# Shaping an antibody Fv against a Nostoc DUF6888 protein

The target was a DUF6888 domain-containing protein from Nostoc, or possibly one domain of it: MQPLSIVCCLKKCDRNSHTIKYEVKLEPTPEQLRSFYRMSVRMSNLLRPINLVRMDERTKRIVMLVGDTIEIEIYPNGEVVTK

The starting binder was an antibody Fv: VH: EVQLVESGGGLVQPGGSLRLSCAASGFTVGDYNMNWVRQAPGKGLEWVGEIRSKIRDGTTHYAESVKGRFTISRDDSKNSLYLQMNSLKTEDTAVYYCARLPRYDGNSVYFGHIPQPWGQGTTVTVSS VL: DIVMTQTPLSLSVTPGQPASISCKSSQSLVDFLGFTALNWVLQKPGQSPQRLIYEVSYRDSGVPDRFSGSGSGTDFTLKISRVEAEDVGVYYCMQVLGSITFGQGTKLEIK

A model of the two together, with the target as the first chain:
């Protein structure tokens, strides 16, 4: 069995031991990042507080809590859904 | 690398049936809202209907002009979208496109940076 | 359904001259978070439709900067600062706020 860093570092383990991070599977997709950036800019322009941002590890969705009542999920394909 | 290819068009008599297929490559069709749009000869674009992503339980919606006659379905194992057309009328004569287009229903926020590819179309002619 | 009304339905433009296409919606296309669900679609002769502009004013990849979109709420405009031969085709405004609907199309010709 290869060392854990090799299995999880298809992108990073060949660089530097100080730079080895978590597995890539927890990174947002490019589509998610674009949607998150667009949503964050919009909330900032509307002066609405973003009270929480997290990745839901089970579903791979970005969860944003905006103000008191708006829960936003950003899906791996970039789709944004309010709850 | 993202492609949509329609097939199954042809000549059919009024009252007949026809099934169109749309093969997707470069993306997983079940992850997106997929649509059929048609264009009658010399006319503009007309939305026919949609099937939503698996996250939205694959629900379907149709334009009033085709409701009850047309059915959209998806086969995830073949990465394909289908349009079953029954009780065809001469006014159904058109080029039919499949397209990856969003549906905005008050729960989704539209973000246009997500690409919206269209297929090349397949022609359906309904005449006696 | 949201009705989209385009004017003019046909436009003949001398090469190098500007063109402007208007689109009006029967209701606001602004969502509750302030995004506007208005696209412009171009269908060149013999081709399938392709998105040109999204969210009123954002050009799709590869679209020349002579194309610009503007507007708000219910009134939208597509402008071409200097029309070129490759711009020939039918332009549609398209709303994605509800069940998708298109304007009637504006046929652009060079003369």
């Amino acid at each position: 069995m290869q060392p854990l860093s090799i299995v999880c570092c298809l992108k990073k383990c060949d660089r530097n031991s100080h730079t080895i991070k978590y597995e890539v599977k927890l990174e947002p997709t490019p589509e998610q990042l674009r949607s998150f950036y667009r949503m964050s800019v919009r909330m900032s322009n509307l002066l609405r507080p973003i009270n929480l941002v997290r990745m839901d590890e089970r579903t791979k969705r970005i969860v944003m809590l905006v103000g008191d009542t708006i829960e936003i999920e950003i899906y791996p394909n970039g789709e944004v859904v309010t709850k | 690398e993202v492609q949509l290819v329609e097939s199954g068009g042809g000549l059919v008599q009024p009252g007949g049936s026809l099934r169109l297929s749309c093969a997707a490559s470069g993306f997983t069709v079940g992850d997106y809202n997929m649509n059929w749009v048609r264009q009658a000869p010399g006319k503009g674009l007309e939305w026919v209907g949609e099937i939503r992503s698996k996250i939205r339980d694959g629900t379907t919606h149709y334009a009033e002009s085709v409701k009850g006659r047309f059915t959209i379905s998806r086969d995830d194992s073949k990465n394909s979208l289908y349009l079953q057309m029954n009780s065809l009328k001469t006014e159904d004569t058109a080029v039919y496109y499949c397209a990856r287009l969003p549906r905005y229903d008050g729960n989704s926020v539209y973000f246009g940076h997500i690409p919206q590819p269209w297929g090349q179309g397949t022609t359906v002619t309904v005449s006696s | 359904d949201i009705v989209m009304t385009q004017t003019p339905l046909s436009l003949s433009v001398t090469p190098g001259q500007p063109a402007s296409i208007s689109c009006k919606s029967s209701q606001s296309l602004v969502d509750f978070l302030g995004f506007t669900a208005l696209n412009w679609v171009l269908q060149k002769p013999g081709q399938s439709p392709q998105r040109l502009i999204y969210e009123v004013s954002y050009r799709d990849s590869g679209v020349p900067d002579r194309f610009s979109g503007s507007g708000s709420g219910t009134d939208f405009t597509l402008k071409i600062s200097r029309v070129e031969a490759e711009d020939v085709g039918v332009y549609y405004c398209m709303q994605v706020l509800g069940s998708i609907t298109f304007g009637q199309g504006t046929k652009l010709e060079i003369k």

The site had a helical side, where R34, R38 and R42 lay among E31, S35 and the hydrophobic M39, M43 and L46. Its strands carried I70, I72, Y75 and the run from G78 to T82, while R48 and N77 sat in loops.

Binder residues are marked HC (heavy chain) or LC (light chain), and unmarked residues belong to the target. Numbering is sequential along each chain. All structures here were modeled, so every effect on binding is a prediction rather than a measurement. In each round, a script edited the best design so far, called the working design.

## The light chain loops and CDR-H3

Round 1 tried LC F35W in CDR-L1. The starting design had no reliable placement on the target, so the phenylalanine had no contacts to assign. Predicted binding stayed about the same. The larger ring left the placement just as uncertain, and the edit was dropped.

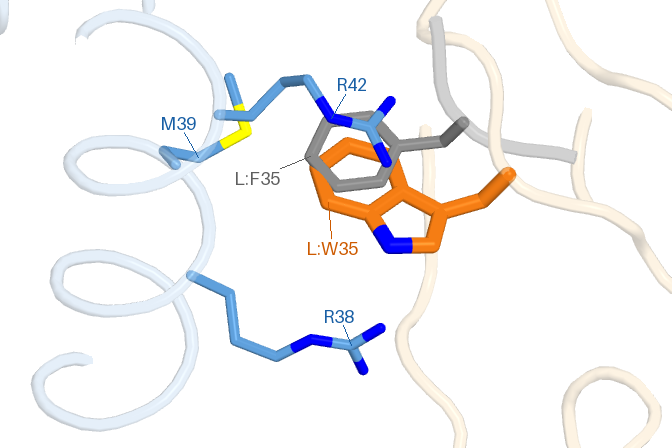
LC F35W near R38, M39 and R42, with the old side chain in gray, the new one in orange and target residues in blue. In every panel, a dashed line is a polar contact in that particular model; only those that persist from model to model count as bonds in the text.

Round 2 made LC E55W in CDR-L2, replacing a glutamate whose partners were likewise unknown. The edit was predicted to diminish binding and was set aside. No dependable complex emerged to explain why, though losing an acid could be unhelpful against an arginine-rich site.

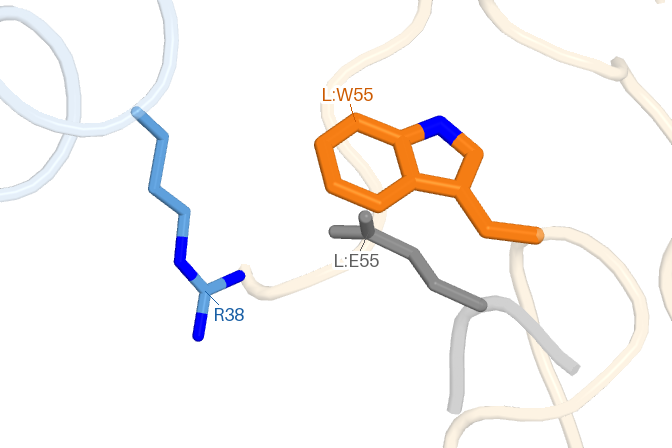
LC E55W, shown with target R38.

Round 3 paired HC V109F in CDR-H3 with LC L33F in CDR-L1, again with no trustworthy contacts for the old residues. Together they were predicted to boost binding, and both entered the working design.

The Fv now had a defined position. HC F109 lay against V80 and shared a backbone-to-backbone hydrogen bond with it. LC F33 nestled among M39, M43, I72 and T82, with its backbone bonded to R42. The rings plausibly covered hydrophobic surface better than the smaller side chains, but this round could not divide the credit.

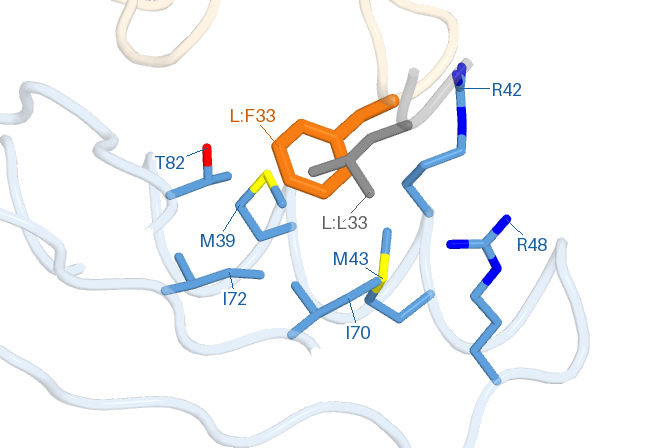
LC L33F among target residues including M39, R42, M43, I72 and T82.

## Around the target's helical face

Round 4 combined HC Y32W, HC F111Y and LC E55G. HC Y32 in CDR-H1 had touched N77, HC F111 in CDR-H3 had rested on S35, R38, M39 and V80, and LC E55 had formed a salt bridge with R38. The trio diminished predicted binding and was discarded.

The Fv's placement became uncertain again. Losing the salt bridge was a reasonable suspect, since round 2 had removed the same glutamate, but either enlarged aromatic could also have interfered.

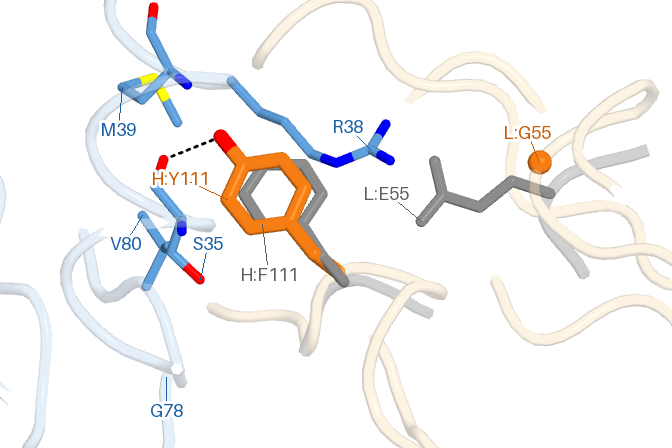
HC F111Y and LC E55G with S35, R38, M39, G78 and V80.

Round 5 introduced HC R103I, at a CDR-H3 position with no persistent target contact. A boost in binding was predicted, and the edit was kept. The isoleucine found no lasting partner either, so contacts did not explain the gain. Removing a positive charge may have eased repulsion from the target's arginines, or the new side chain may have favored a useful loop shape.

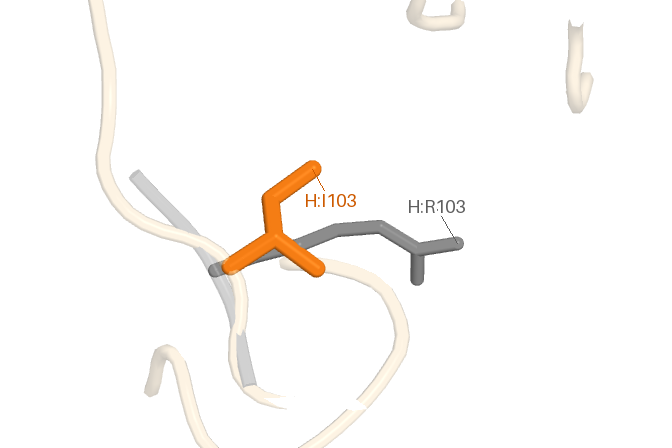
HC R103I, with no target residue close enough to draw.

Round 6 brought together HC F111P, LC D31F and LC F32L. HC F111 had covered S35, R38, M39 and V80. In CDR-L1, LC D31 had lacked a regular partner and LC F32 had leaned on I70. The combination was predicted to boost binding greatly, and all three edits were carried forward.

HC P111 sat against S35 and V80, LC F31 made no consistent contact, and LC L32 only grazed T82. Nearby, LC F33 reached L46, while HC H113 lost hydrogen bonds to S35 and the E31 backbone. Proline may have stiffened CDR-H3, or the light chain edits may have seated LC F33 better. The contacts alone did not account for so large a gain.

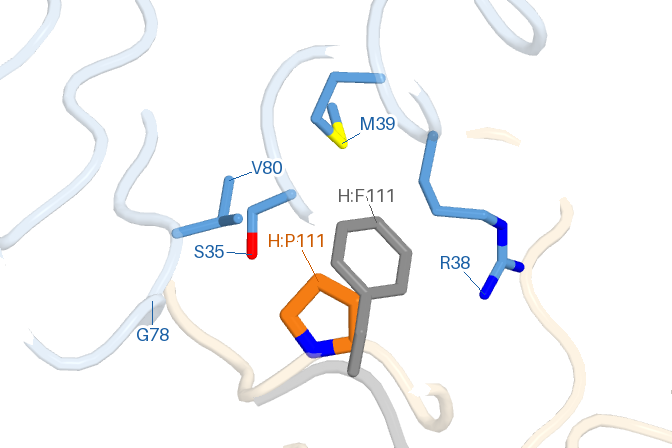
HC F111P with S35, R38, M39, G78 and V80.

Round 7 tested HC F109V, LC G34S and LC Y58R. HC F109 had pressed against M39 and V80, the LC G34 backbone had bonded to R42, and LC Y58 in CDR-L2 had brushed R38 and R42. Predicted binding was sharply diminished, so the working design stood.

HC V109 and LC S34 preserved their backbone bonds, but the valine lost the ring's packing. LC R58 lay against R38, bringing its positive charge close to both target arginines. LC F33 also left L46, and HC S108 left V81, although HC N107 gained packing against T82. Charge repulsion on top of poorer packing was a likely explanation.

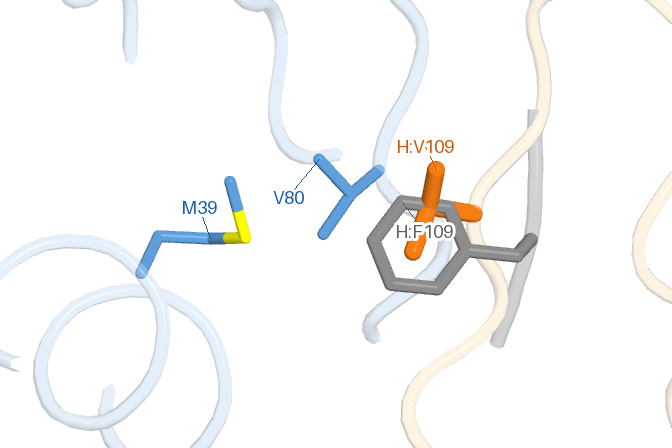
HC F109V beside M39 and V80.

Round 8 made the single edit LC F35E, where the phenylalanine had rested on M39 and R42. This was predicted to diminish binding severely and was not kept.

The glutamate only skimmed those residues. LC G34 lost its backbone bond to R42, and LC F33 lost L46. An acid might seem a natural partner for arginine, but no salt bridge appeared. This position seemed to need a broad nonpolar face, which can lie against both methionine and the long side chain of arginine.

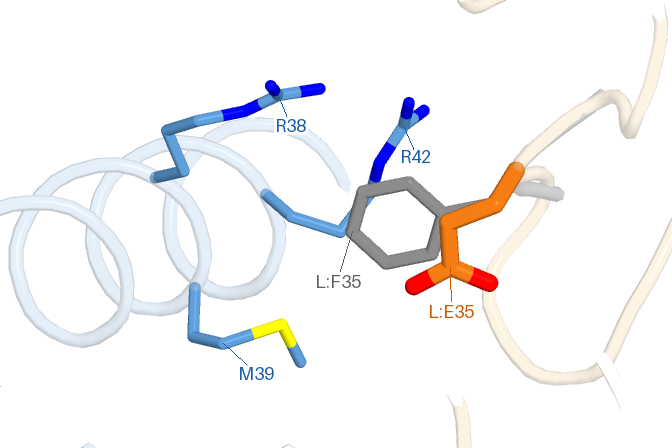
LC F35E with R38, M39 and R42.

## The target strand and the adjoining hydrophobic patch

Round 9 moved to CDR-H2 with HC R56L. The arginine had made a salt bridge with E79. The edit diminished modeled binding, and the arginine stayed.

Leucine still touched E79 but could not pair with its charge. HC S108 also lost its hydrogen bond to E79 and HC P111 slipped off S35, while HC N107 gained packing against T82. Positive charge was apparently useful here, where it had an acidic partner.

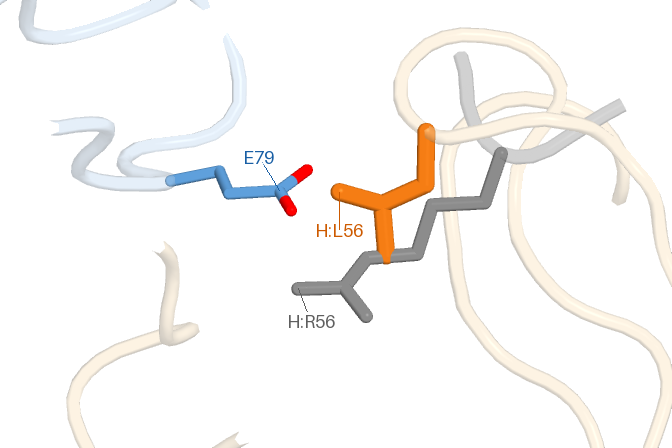
HC R56L beside E79.

Round 10 tried HC F109V alone, replacing the ring that had covered M39 and V80. Binding was predicted to diminish, so the working design retained phenylalanine.

Valine held the backbone bond to V80 but no longer packed against either residue. Neighboring contacts shifted both ways: HC H113 regained its bonds to E31 and S35, for example, while HC S108 left V81 and HC P111 left S35. With the edit isolated, the likeliest reading was that valine was too short to span helix and strand.

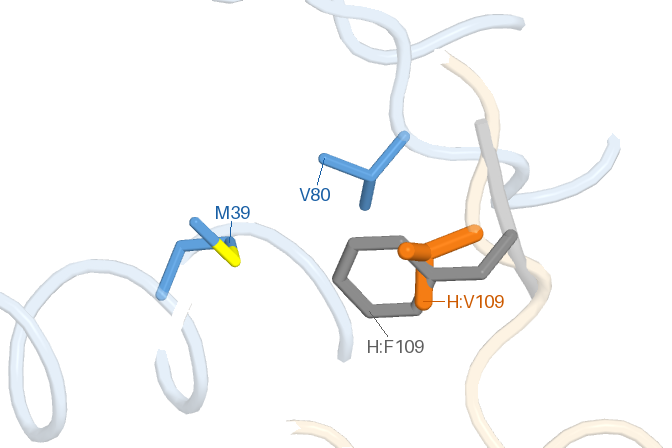
HC F109V, shown with M39 and V80.

Round 11 placed two tyrosines in CDR-H3 through HC N107Y and HC F109Y. HC N107 had hydrogen-bonded to T82 through both backbone and side chain, and HC F109 had contacted M39 and V80. The pair was predicted to diminish binding greatly, and neither edit was retained.

HC Y107 kept the backbone bonds but lost the side-chain bond. HC Y109 kept its contacts and added a hydrogen bond to R38. Meanwhile, HC S108 lost its bond to E79 and its packing on V81, and LC F33 lost L46. Either tyrosine could have nudged the loop out of its preferred fit, which the new bond evidently did not offset.

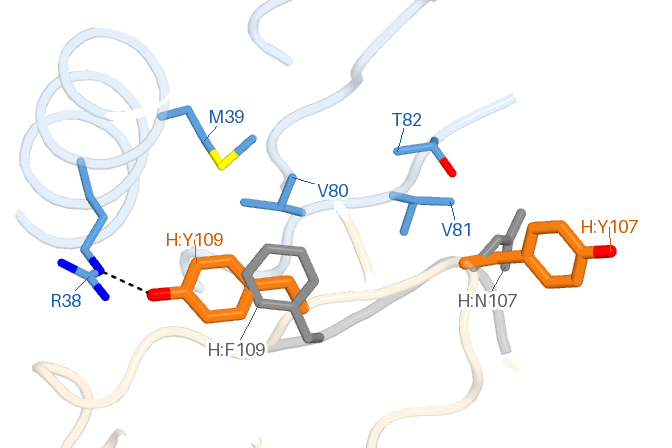
HC F109Y and HC N107Y with R38, M39, V80, V81 and T82.

Round 12 combined HC F109V with LC F33L, restoring both starting residues. HC F109 had lain on M39 and V80, and LC F33 on M39, M43, L46, I70 and T82. Predicted binding diminished steeply, and both phenylalanines remained in the working design.

The backbone bonds to V80 and R42 survived, but the valine lost its packing and LC L33 packed only against M39 and T82. Because the drop exceeded that from HC F109V alone, LC F33 appeared to matter in its own right, probably by filling more of the hydrophobic patch.

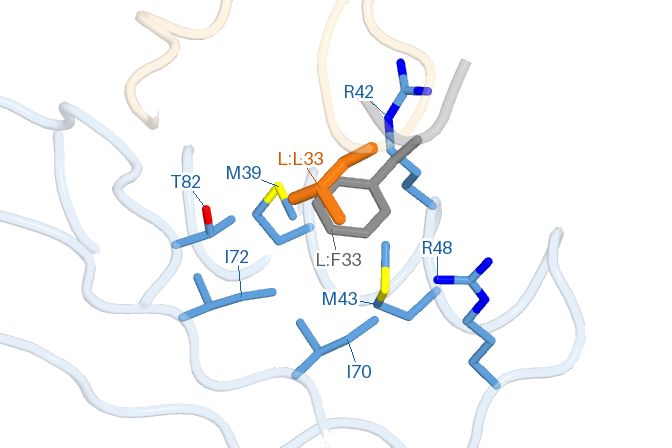
LC F33L among target residues including M39, R42, M43, I70 and T82.

Round 13 made HC N107S, LC F33L and LC F35I. The asparagine had bonded to T82, LC F33 had filled the patch around M43, and LC F35 had covered M39 and R42. This set was also predicted to diminish binding heavily and was dropped.

Serine preserved the hydrogen bonding to T82. LC L33, however, packed only against M43, and LC I35 only against R42, so both had lost M39. That pointed toward the missing CDR-L1 rings, although the three edits were not separated.

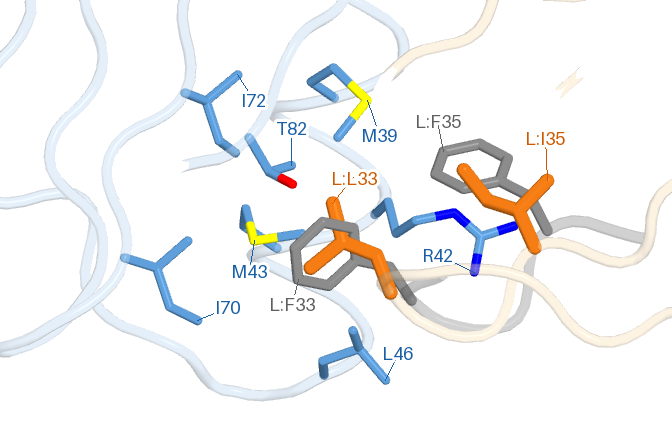
LC F33L and LC F35I with target residues including M39, R42, M43 and L46.

## CDR-H3 and the rim of the interface

Round 14 paired HC F109V with HC P111F. HC F109 had touched M39 and V80, and HC P111 had touched S35 and V80. The edits were predicted to diminish binding, leaving the working design unchanged.

HC F111 spread over S35, R38, M39 and V80, while HC V109 kept only its backbone bond. A ring at HC 111 apparently could not replace one at HC 109. The outcome resembled that of HC F109V alone, so it gave no clear reason to credit the proline with the gain in round 6.

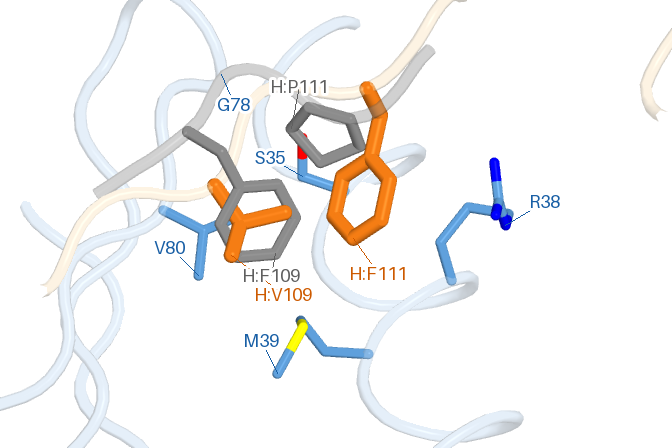
HC P111F and HC F109V with S35, R38, M39, G78 and V80.

Round 15 introduced HC Q116E in CDR-H3 and LC S57D in CDR-L2. Neither old residue had held a stable target contact. The pair was predicted to boost binding and joined the working design.

Neither acid made a lasting contact, but the HC P111 backbone gained a hydrogen bond to R38, and HC I114 settled against E31. Added negative charge may have complemented the target's arginines from a distance, in keeping with round 5. Each edit's share remained unknown.

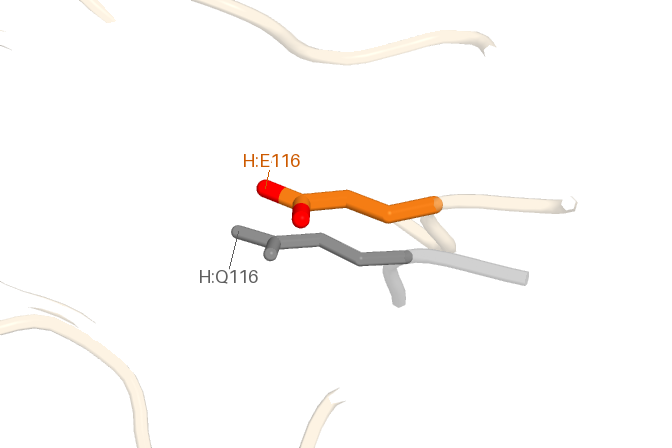
HC Q116E, with no target residue near enough to be shown.

## The whole interface

The design from round 15 was the best overall, with predicted binding far above that of the start. It carried HC R103I, HC V109F, HC F111P and HC Q116E, together with LC D31F, LC F32L, LC L33F and LC S57D.

Its sequence was: VH: EVQLVESGGGLVQPGGSLRLSCAASGFTVGDYNMNWVRQAPGKGLEWVGEIRSKIRDGTTHYAESVKGRFTISRDDSKNSLYLQMNSLKTEDTAVYYCARLPIYDGNSFYPGHIPEPWGQGTTVTVSS VL: DIVMTQTPLSLSVTPGQPASISCKSSQSLVFLFGFTALNWVLQKPGQSPQRLIYEVDYRDSGVPDRFSGSGSGTDFTLKISRVEAEDVGVYYCMQVLGSITFGQGTKLEIK

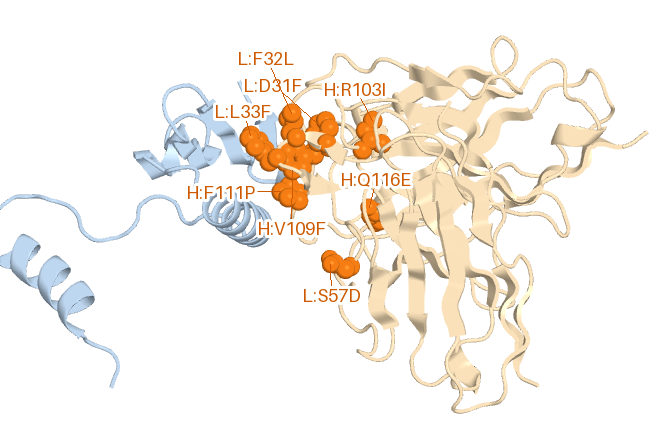
The final complex, with the target in pale blue, the binder in pale orange and side chains that differ from the start as orange spheres.

The predictions favored aromatic rings gathered around M39: HC F109 reaching across to V80, LC F33 filling the patch by M43, L46 and I70, and LC F35 lying against R42. Along the strand, the favored design used backbone hydrogen bonds from HC F109 to V80 and from HC N107 to T82, with small polar side chains at HC 107 and HC 108.

They also favored matched charges, with HC R56 facing E79, LC E55 facing R38 and R42, and less positive or more negative side chains just outside the contact area. The edits to avoid were shrinking the central rings to aliphatic side chains, putting an acid at LC 35, and removing either salt-bridging residue. Arginine at LC 58 and tyrosines at HC 107 and HC 109 also looked unfavorable, though these were modeled only in combinations.